# Shaping an antibody interface with a bacterial acetyltransferase

The target is [ribosomal protein bS18]-alanine N-acetyltransferase from Betaproteobacteria. The site considered here spans a short helical stretch, several strands and neighboring loops.

Target sequence: MQFSNFKEHDLSAIELIENEVHAYPWTRGNFLDSIKSSHTCLMMKLNEEIIGFSVMMFVLDECHLLNMSIKKSMQKKGHGSHFLKEMIQRARLAHSKTIYLEVRISNHAAIHLYDKYGFNEMSIRKDYYRAKEGREDAVLMGLVI

Starting antibody Fv: VH: QVQLQESGPGLVKPSETLSLTCTVSGFIISDYPFHWVRQAPGKGLEWLGVIFHDGSTYYNTPFTSRLTISVDTSKNQFSLKLSSVTAADTAVYYCARENQRFLLHWGQGTLVTVSS VL: EIVLTQSPDFQSVTPKEKVTITCRASQSVFPYLHWYQQKPDQSPKLLIKHVAILHSGIPSRFSGSGSGTDFTLTINSLEAEDAATYYCQQSFSYPTTFGQGTKLEIK

Predicted starting complex, target first:
């Protein structure tokens, strides 16, 4: 398992994963904005294949996990846990005191994963996400590290 | 280089519909959310609404019954229609492109005066 | 709706002075707080995104800080061209909102 930064030339593969796993995916423009900012844009490779990616923003002593996606065919094989451990370690090395993220209230698998790693529910952001019928609440979760 | 330019009539009569177009160059309009913001003379900025790349919208609460934002991807344009205008709708109207939840690229703005 | 209250509304300042502008939100919005500069007869211009991240091309005399509900914009050594109106904006939730503005003038 290898981790490296993704750049504009990786976006075709990144977008395929994003469009496969999210009903309301980030656009190419969103990824370009992250690449051009001070965000940490990370990809996870298995045998030279990109199988997942994440985007983290560091502000003061906080880490904000903006996106994390695992290729659908590679889900439920422990790769999400492995990626999350790597992201937590990078936040520690960057001297962050907390990690925050938002997740759809209906995304029970992701919430379970985050809870297993010590993330706690901090608040509900009502109507934060787009949904088929109106909007969906986000759960804001935080981890003290 | 991204550029945004508002256009439309500078004078609109009370009770009629204000209609503006924002023409985009340097980017494909379908990659980004676009916002309308207005500023009454001598006043602060007031957010009106946003259109997302899939055509969905979110309007500020006071405008939900009067405001329509739409997109024409073939012309690289998006538009604003505000019905039943009054003198309180006199303002400079800006279109702006969102980047990662902040408004990076702004048009020059166009003054619309609502007067008989 | 999240209300942003800026302070002061107006300040007359001397070049080379340090200027601090505050923005208080009615609820936590960190890190979705941004700062814009608007000169007379011009469009707003992004200065600082996500509380503390200086936008490319903006002079290093500008800085931002804050957390939760309390945020500040600082100009460490004011230049004459910094005479403008400054707005904070939250993008934590819809509707996105702006502060009422802080106008800086040169003495």
């Amino acid at each position: 398992m290898q981790f490296s930064n993704f750049k504009e030339h990786d976006l075709s593969a990144i977008e395929l994963i994003e469009n496969e796993v999210h009903a309301y995916p980030w656009t190419r423009g969103n990824f370009l904005d992250s690449i051009k900012s001070s965000h940490t844009c990370l990809m996870m490779k298995l045998n030279e294949e990109i199988i997942g990616f994440s985007v983290m923003m560091f502000v003061l002593d906080e880490c904000h996990l903006l996106n994390m996606s695992i290729k659908k065919s590679m889900q439920k094989k422990g790769h999400g846990s492995h990626f999350l451990k790597e992201m937590i370690q990078r936040a520690r090395l960057a001297h962050s005191k907390t990690i925050y993220l938002e997740v759809r209230i209906s995304n029970h698998a992701a919430i379970h994963l985050y809870d297993k790693y010590g993330f706690n529910e901090m608040s509900i952001r009502k109507d934060y996400y787009r949904a088929k019928e109106g909007r969906e609440d986000a759960v804001l979760m935080g981890l003290v590290i | 280089q991204v550029q945004l330019q508002e256009s439309g009539p500078g004078l609109v009569k009370p009770s009629e519909t204000l209609s503006l177009t924002c023409t985009v160059s340097g980017f494909i309009i379908s990659d980004y959310p676009f916002h309308w913001v207005r500023q009454a003379p001598g006043k602060g900025l007031e957010w009106l609404g946003v259109i997302f790349h899939d055509g969905s919208t979110y309007y500020n609460t006071p405008f939900t019954s009067r405001l329509t934002i739409s997109v024409d991807t073939s012309k690289n344009q998006f538009s604003l229609k505000l019905s039943s205008v009054t003198a309180a709708d006199t303002a400079v109207y800006y279109c702006a492109r969102e980047n990662q939840r902040f408004l990076l690229h702004w048009g020059q703005g166009t003054l619309v005066t609502v007067s008989s | 709706e999240i209300v942003l209250t800026q302070s002061p509304d107006f300040q007359s300042v001397t070049p080379k002075e340090k200027v601090t502008i505050t923005c208080r939100a009615s609820q936590s919005v960190f890190p979705y707080l941004h700062w814009y500069q608007q000169k007379p007869d011009q469009s707003p211009k992004l200065l600082i995104k996500h509380v503390a991240i200086l936008h490319s091309g903006i002079p290093s005399r500008f800085s931002g800080s804050g957390s939760g509900t309390d945020f500040t914009l600082t100009i460490n050594s004011l230049e004459a061209e910094d005479a403008a109106t400054y707005y904070c904006q939250q993008s934590f939730s819809y509707p996105t909102t702006f502060g009422q503005g802080t106008k800086l003038e040169i003495k």

All structures and binding outcomes here are computed rather than measured. Residues are numbered sequentially along each chain, and each mutant is made from and compared with the reference, the best design so far.

## CDR-H2 and the first CDR of each chain

The first substitution is heavy-chain Y58->R in CDR-H2. The tyrosine's contacts are unknown, because the starting antibody cannot be placed reliably on the target. Probably, the substitution leaves the antibody binding more tightly, as modelled. R58 hydrogen-bonds to the backbone of target D127 and lies against target R135. Arginine's reach and hydrogen-bond donors may outweigh the repulsion between like charges. This mutant becomes the reference.

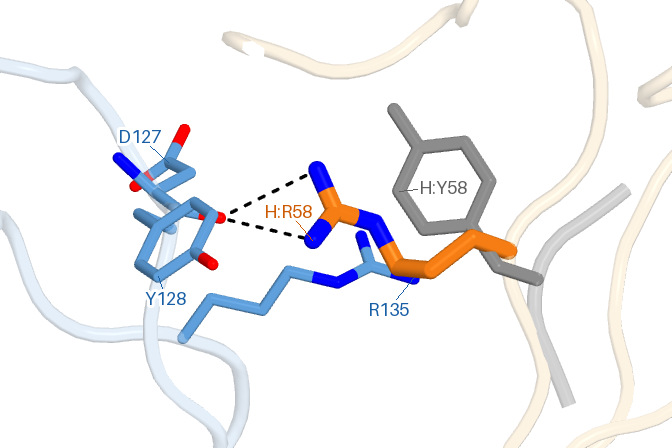
Heavy-chain Y58->R near target D127, Y128 and R135, with the old side chain gray, the new one orange and target residues blue. Throughout, dashed lines are the polar contacts of just the one model drawn; the discussion ignores those that don't recur across predictions.

Heavy-chain Y32 rests on target G29, and light-chain A52 on target L60. With heavy-chain Y32->N and light-chain A52->D, the predicted association deteriorates sharply, and no dependable binding arrangement remains. Losing an aromatic surface or placing a charge beside leucine could each be responsible.

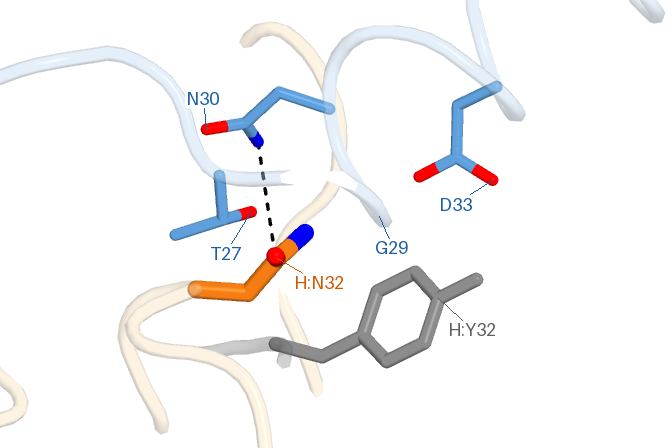
Heavy-chain Y32->N near target T27, G29, N30 and D33.

Heavy-chain F52->Y adds a hydroxyl to a ring with no persistent target contact. The predicted outcome for binding is essentially no change. Y52 only grazes target R130, so the hydroxyl probably contributes little, while light-chain P31 gains contact with target V59. The reference keeps F52.

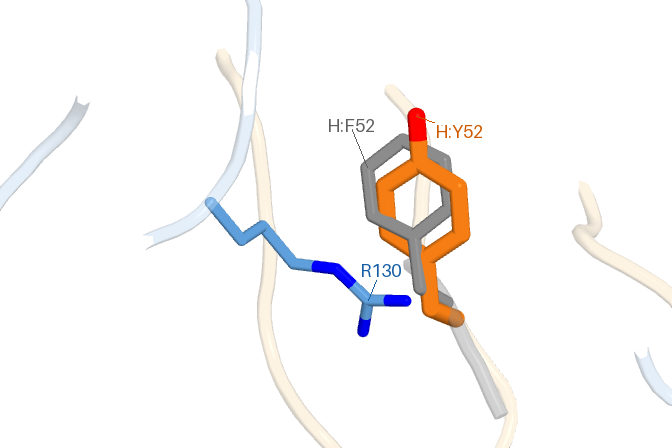
Heavy-chain F52->Y near target R130.

Heavy-chain H53->N replaces a ring that sits against target T27. The antibody is expected to bind less tightly. N53 keeps that contact and hydrogen-bonds to target R130, while light-chain Y32 engages target E102 and R125. These gains do not explain the decline, and H53 stays.

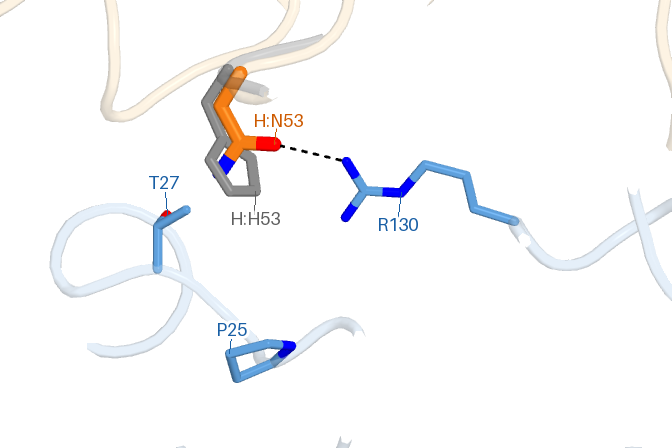
Heavy-chain H53->N near target P25, T27 and R130.

Heavy-chain S56 brushes target R130, while light-chain F30 lies across target V59, L60, E62 and H64. With heavy-chain S56->T and light-chain F30->L, the modelled association seems to deteriorate greatly, and the antibody's placement becomes uncertain. Leucine may cover less than the broad ring does, or threonine's branch may crowd its surroundings. Neither is kept.

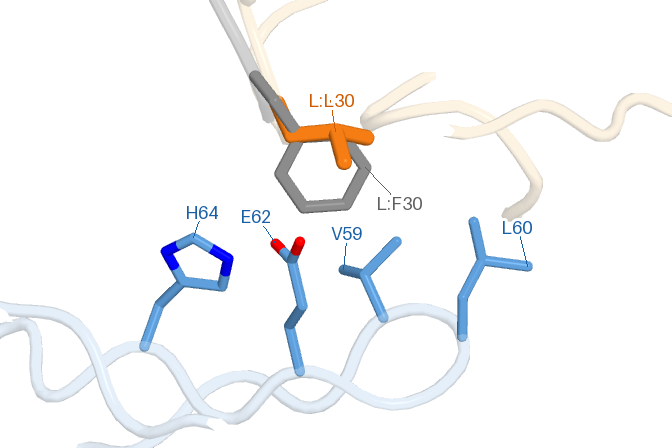
Light-chain F30->L near target V59, L60, E62 and H64.

## CDR-H3 and its neighboring loops

Heavy-chain R101, in CDR-H3, forms a salt bridge with target E102 and both packs against and hydrogen-bonds to target Y128, close to positively charged target R125. Light-chain F92 touches R125 and binds it through a backbone hydrogen bond. The mutant combines heavy-chain R101->K with light-chain F92->H, and the predicted outcome is a decline. K101 keeps only the hydrogen bond to Y128. H92 adds a hydrogen bond to R125, and light-chain Y32 engages E102 and R125. The lost salt bridge may outweigh these gains, though histidine could carry its own cost.

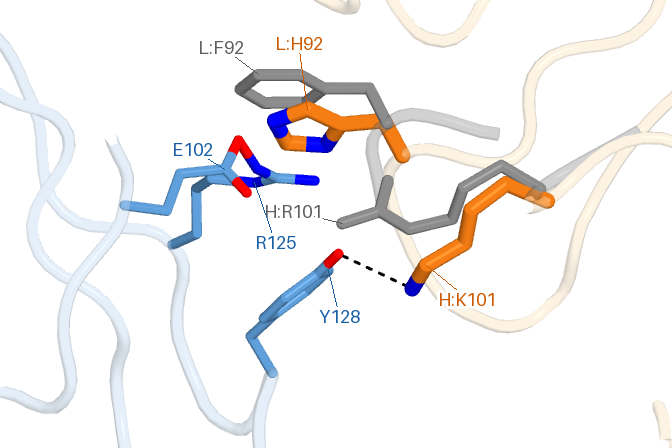
Heavy-chain R101->K and light-chain F92->H near target E102, R125 and Y128.

Heavy-chain P33->D alters a CDR-H1 residue with no lasting target contact. The substitution is predicted to leave the antibody binding much more tightly. The aspartate makes no lasting contact either. Elsewhere, light-chain Y32 hydrogen-bonds to target E102 and packs against it and target R125, while heavy-chain N99 loses a hydrogen bond to target D33. The same Y32 contacts appear in poorer mutants, so an indirect effect on loop shape or charge may be the better explanation. This mutant becomes the reference.

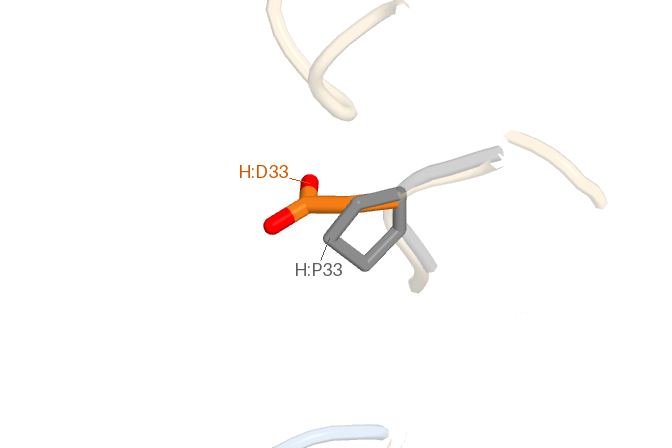
Heavy-chain P33->D, with no target residue near enough to be drawn.

Heavy-chain Y32 still rests on target G29, and heavy-chain R101 still engages target E102 and Y128. With heavy-chain Y32->L and R101->L, the computed association seems to deteriorate. The leucines keep the packing against G29 and Y128, and heavy-chain D31 gains a hydrogen bond to the G29 backbone. L101, however, offers neither a salt bridge nor a side-chain hydrogen bond, a plausible cost that cannot be separated from the loss of the tyrosine.

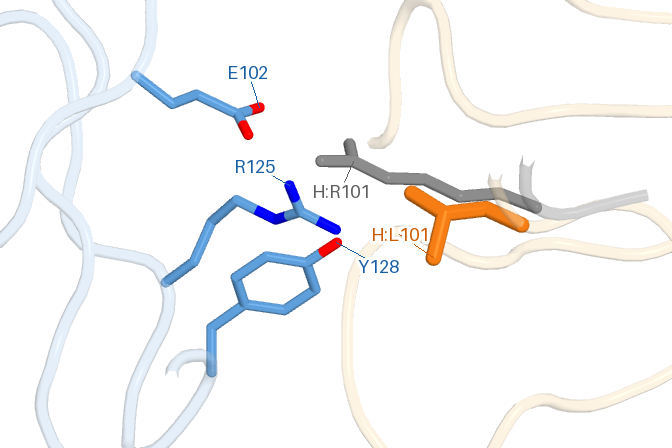
Heavy-chain R101->L near target E102, R125 and Y128.

Heavy-chain Q100->N shortens a side chain that touches target D33 and H39 and hydrogen-bonds to target S34. The expected outcome for binding is little change. N100 retains only the H39 contact, and light-chain Y32 loses its hydrogen bond to target E102. These bonds may be worth little more than bonds to water. The reference keeps Q100.

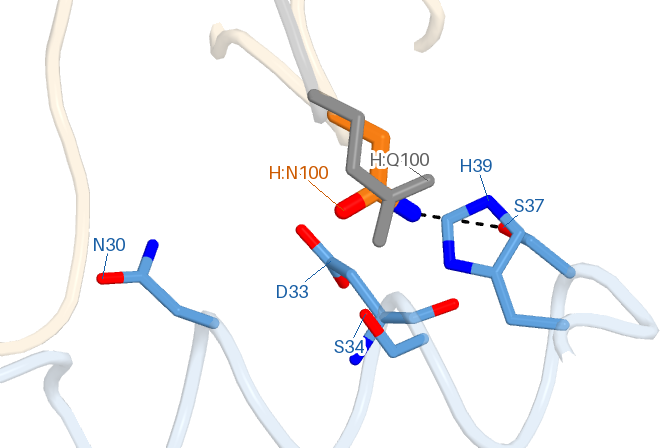
Heavy-chain Q100->N near target D33, S34 and H39.

## The light-chain rings beside target R125

Light-chain F92->Y adds a hydroxyl to the CDR-L3 residue that meets target R125 through packing and a backbone hydrogen bond. The modelled antibody probably binds about as tightly. Y92 preserves both interactions, as its similar ring would suggest, although light-chain Y32 loses contact with target E102 and R125. F92 stays.

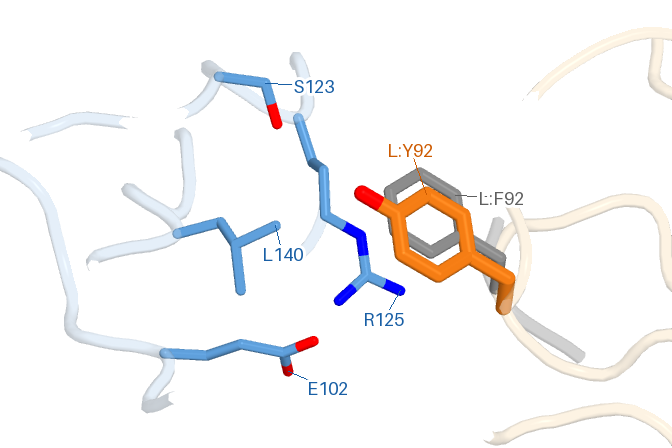
Light-chain F92->Y near target E102, S123, R125 and L140.

Heavy-chain D31 makes a backbone hydrogen bond to target T27, much as light-chain F92 does to target R125. With heavy-chain D31->T and light-chain F92->H, the predicted association deteriorates severely. Both backbone bonds survive and H92 adds a bond to R125, but light-chain Y32 lets go of target E102. That loss is tolerated in the preceding mutant, so the contacts do not explain this decline. Both mutants carrying H92 fare poorly, which casts suspicion on histidine without isolating it.

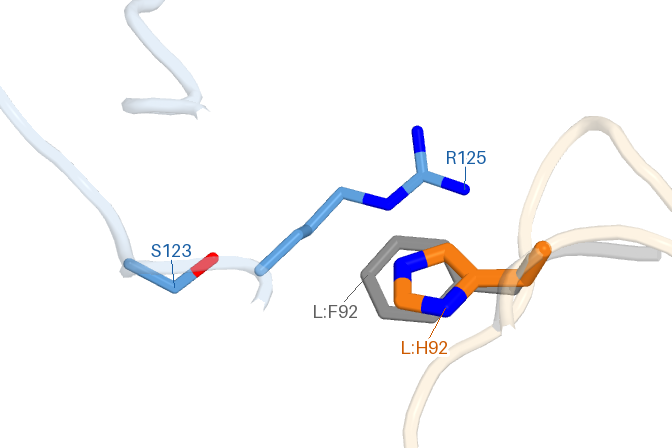
Light-chain F92->H near target S123 and R125.

Light-chain Y32->I removes the CDR-L1 ring that lies against target E102 and R125 and hydrogen-bonds to E102. The computed outcome for binding is a decline. I32 has no sustained target contact, probably because it is shorter and lacks a hydroxyl. Since Y32 can lose these contacts without penalty in another mutant, its ring may also support the surrounding loops.

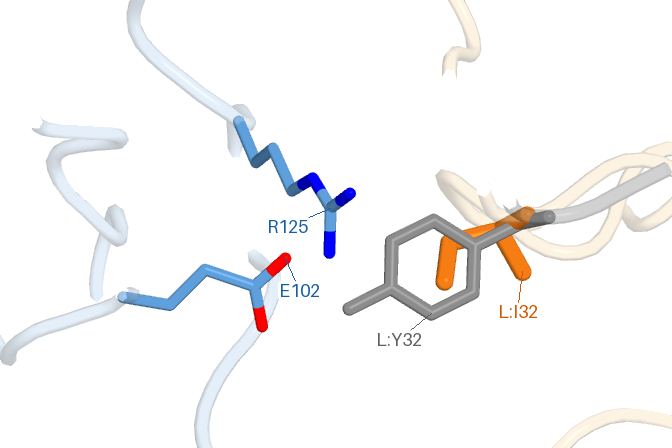
Light-chain Y32->I near target E102 and R125.

## CDR-H3 and the patch around target V59

In the reference, heavy-chain R101 pairs with target E102 and contacts target Y128 beside target R125, while light-chain P31 touches target H64. Together, heavy-chain R101->E and light-chain P31->V are predicted to leave the antibody binding far more tightly. E101 forms a salt bridge with R125 and keeps the hydrogen bond to Y128, while V31 touches both V59 and H64 of the target.

Nearby, light-chain F30 trades target V59 and E62 for target Y100. Heavy-chain D31 gains contact with target G29, heavy-chain S56 hydrogen-bonds to target R135, and heavy-chain Q100 leaves target H39. Turning repulsion from R125 into attraction plausibly helps, as may valine's wider nonpolar contact, but their shares cannot be separated. Both substitutions enter the reference.

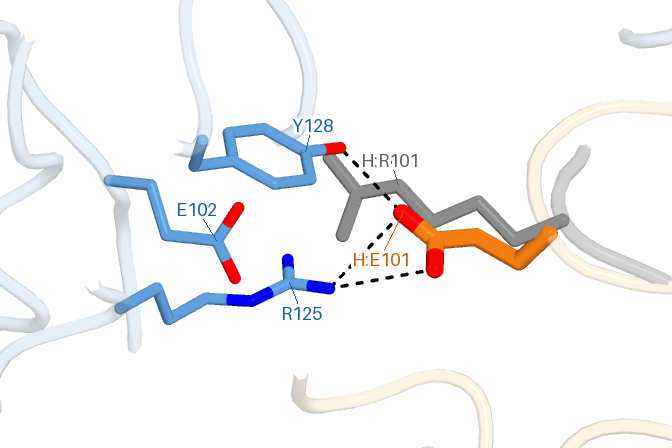
Heavy-chain R101->E near target E102, R125 and Y128.

Heavy-chain Q100 now hydrogen-bonds to target S34 and the backbone of target N30. With heavy-chain Q100->F, the modelled association seems to hold. The ring lies against target W26, N30, D33, S34 and H39, so broader packing apparently offsets the lost hydrogen bonds. The reference keeps glutamine.

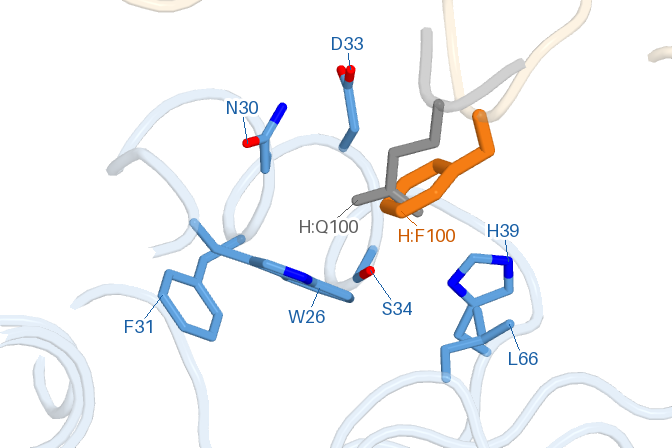
Heavy-chain Q100->F near target W26, N30, D33, S34 and H39.

Light-chain I53->S shrinks a CDR-L2 side chain that rests on target M57 and V59. The predicted outcome for binding is no appreciable change. S53 only skims V59, but light-chain V51 gains contact with target L60, which may compensate. I53 stays.

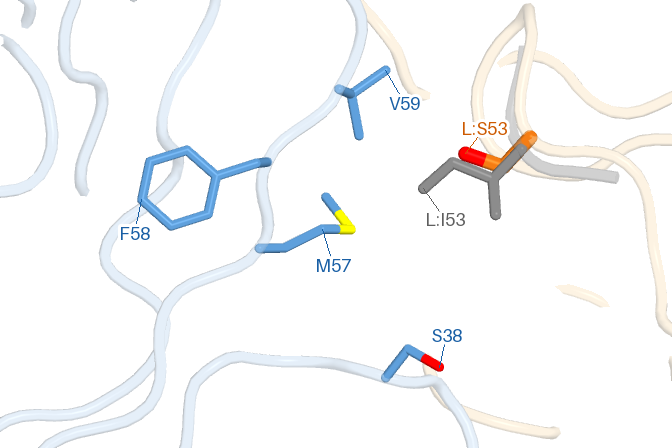
Light-chain I53->S near target M57, F58 and V59.

## What the target wants from a binder

The best design carries heavy-chain P33->D, Y58->R and R101->E with light-chain P31->V. Its interface is modelled with confidence, and its predicted binding is far better than that of the starting antibody.

Final sequence: VH: QVQLQESGPGLVKPSETLSLTCTVSGFIISDYDFHWVRQAPGKGLEWLGVIFHDGSTRYNTPFTSRLTISVDTSKNQFSLKLSSVTAADTAVYYCARENQEFLLHWGQGTLVTVSS VL: EIVLTQSPDFQSVTPKEKVTITCRASQSVFVYLHWYQQKPDQSPKLLIKHVAILHSGIPSRFSGSGSGTDFTLTINSLEAEDAATYYCQQSFSYPTTFGQGTKLEIK

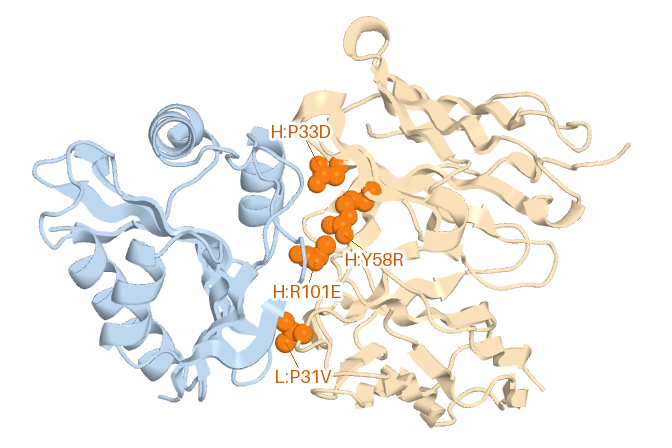
The final complex, with the target pale blue, the antibody pale orange and side chains that differ from the start as orange spheres.

Around target R125 and Y128, the predictions favor glutamate at heavy-chain 101, tyrosine at light-chain 32, and phenylalanine or tyrosine at light-chain 92. Along the target's strands they favor nonpolar side chains, notably light-chain F30 and V31, with the valine assessed only alongside the glutamate. On the heavy chain they favor R58 reaching the backbone of target D127, H53 against target T27, and aspartate at 33, which seems to act indirectly. Heavy-chain D54 and R97, never varied, supply salt bridges to target R130 and D33, respectively. Heavy-chain 52 and 100 and light-chain 53 tolerate the replacements tried.

The predictions disfavor asparagine at heavy-chain 53 and isoleucine at light-chain 32. Paired substitutions suggest, less certainly, avoiding histidine at light-chain 92, a charge beside target L60, loss of the salt bridge at heavy-chain 101, and removal of the rings at heavy-chain 32 and light-chain 30. An added hydrogen bond alone is a poor guide to better predicted binding at this site.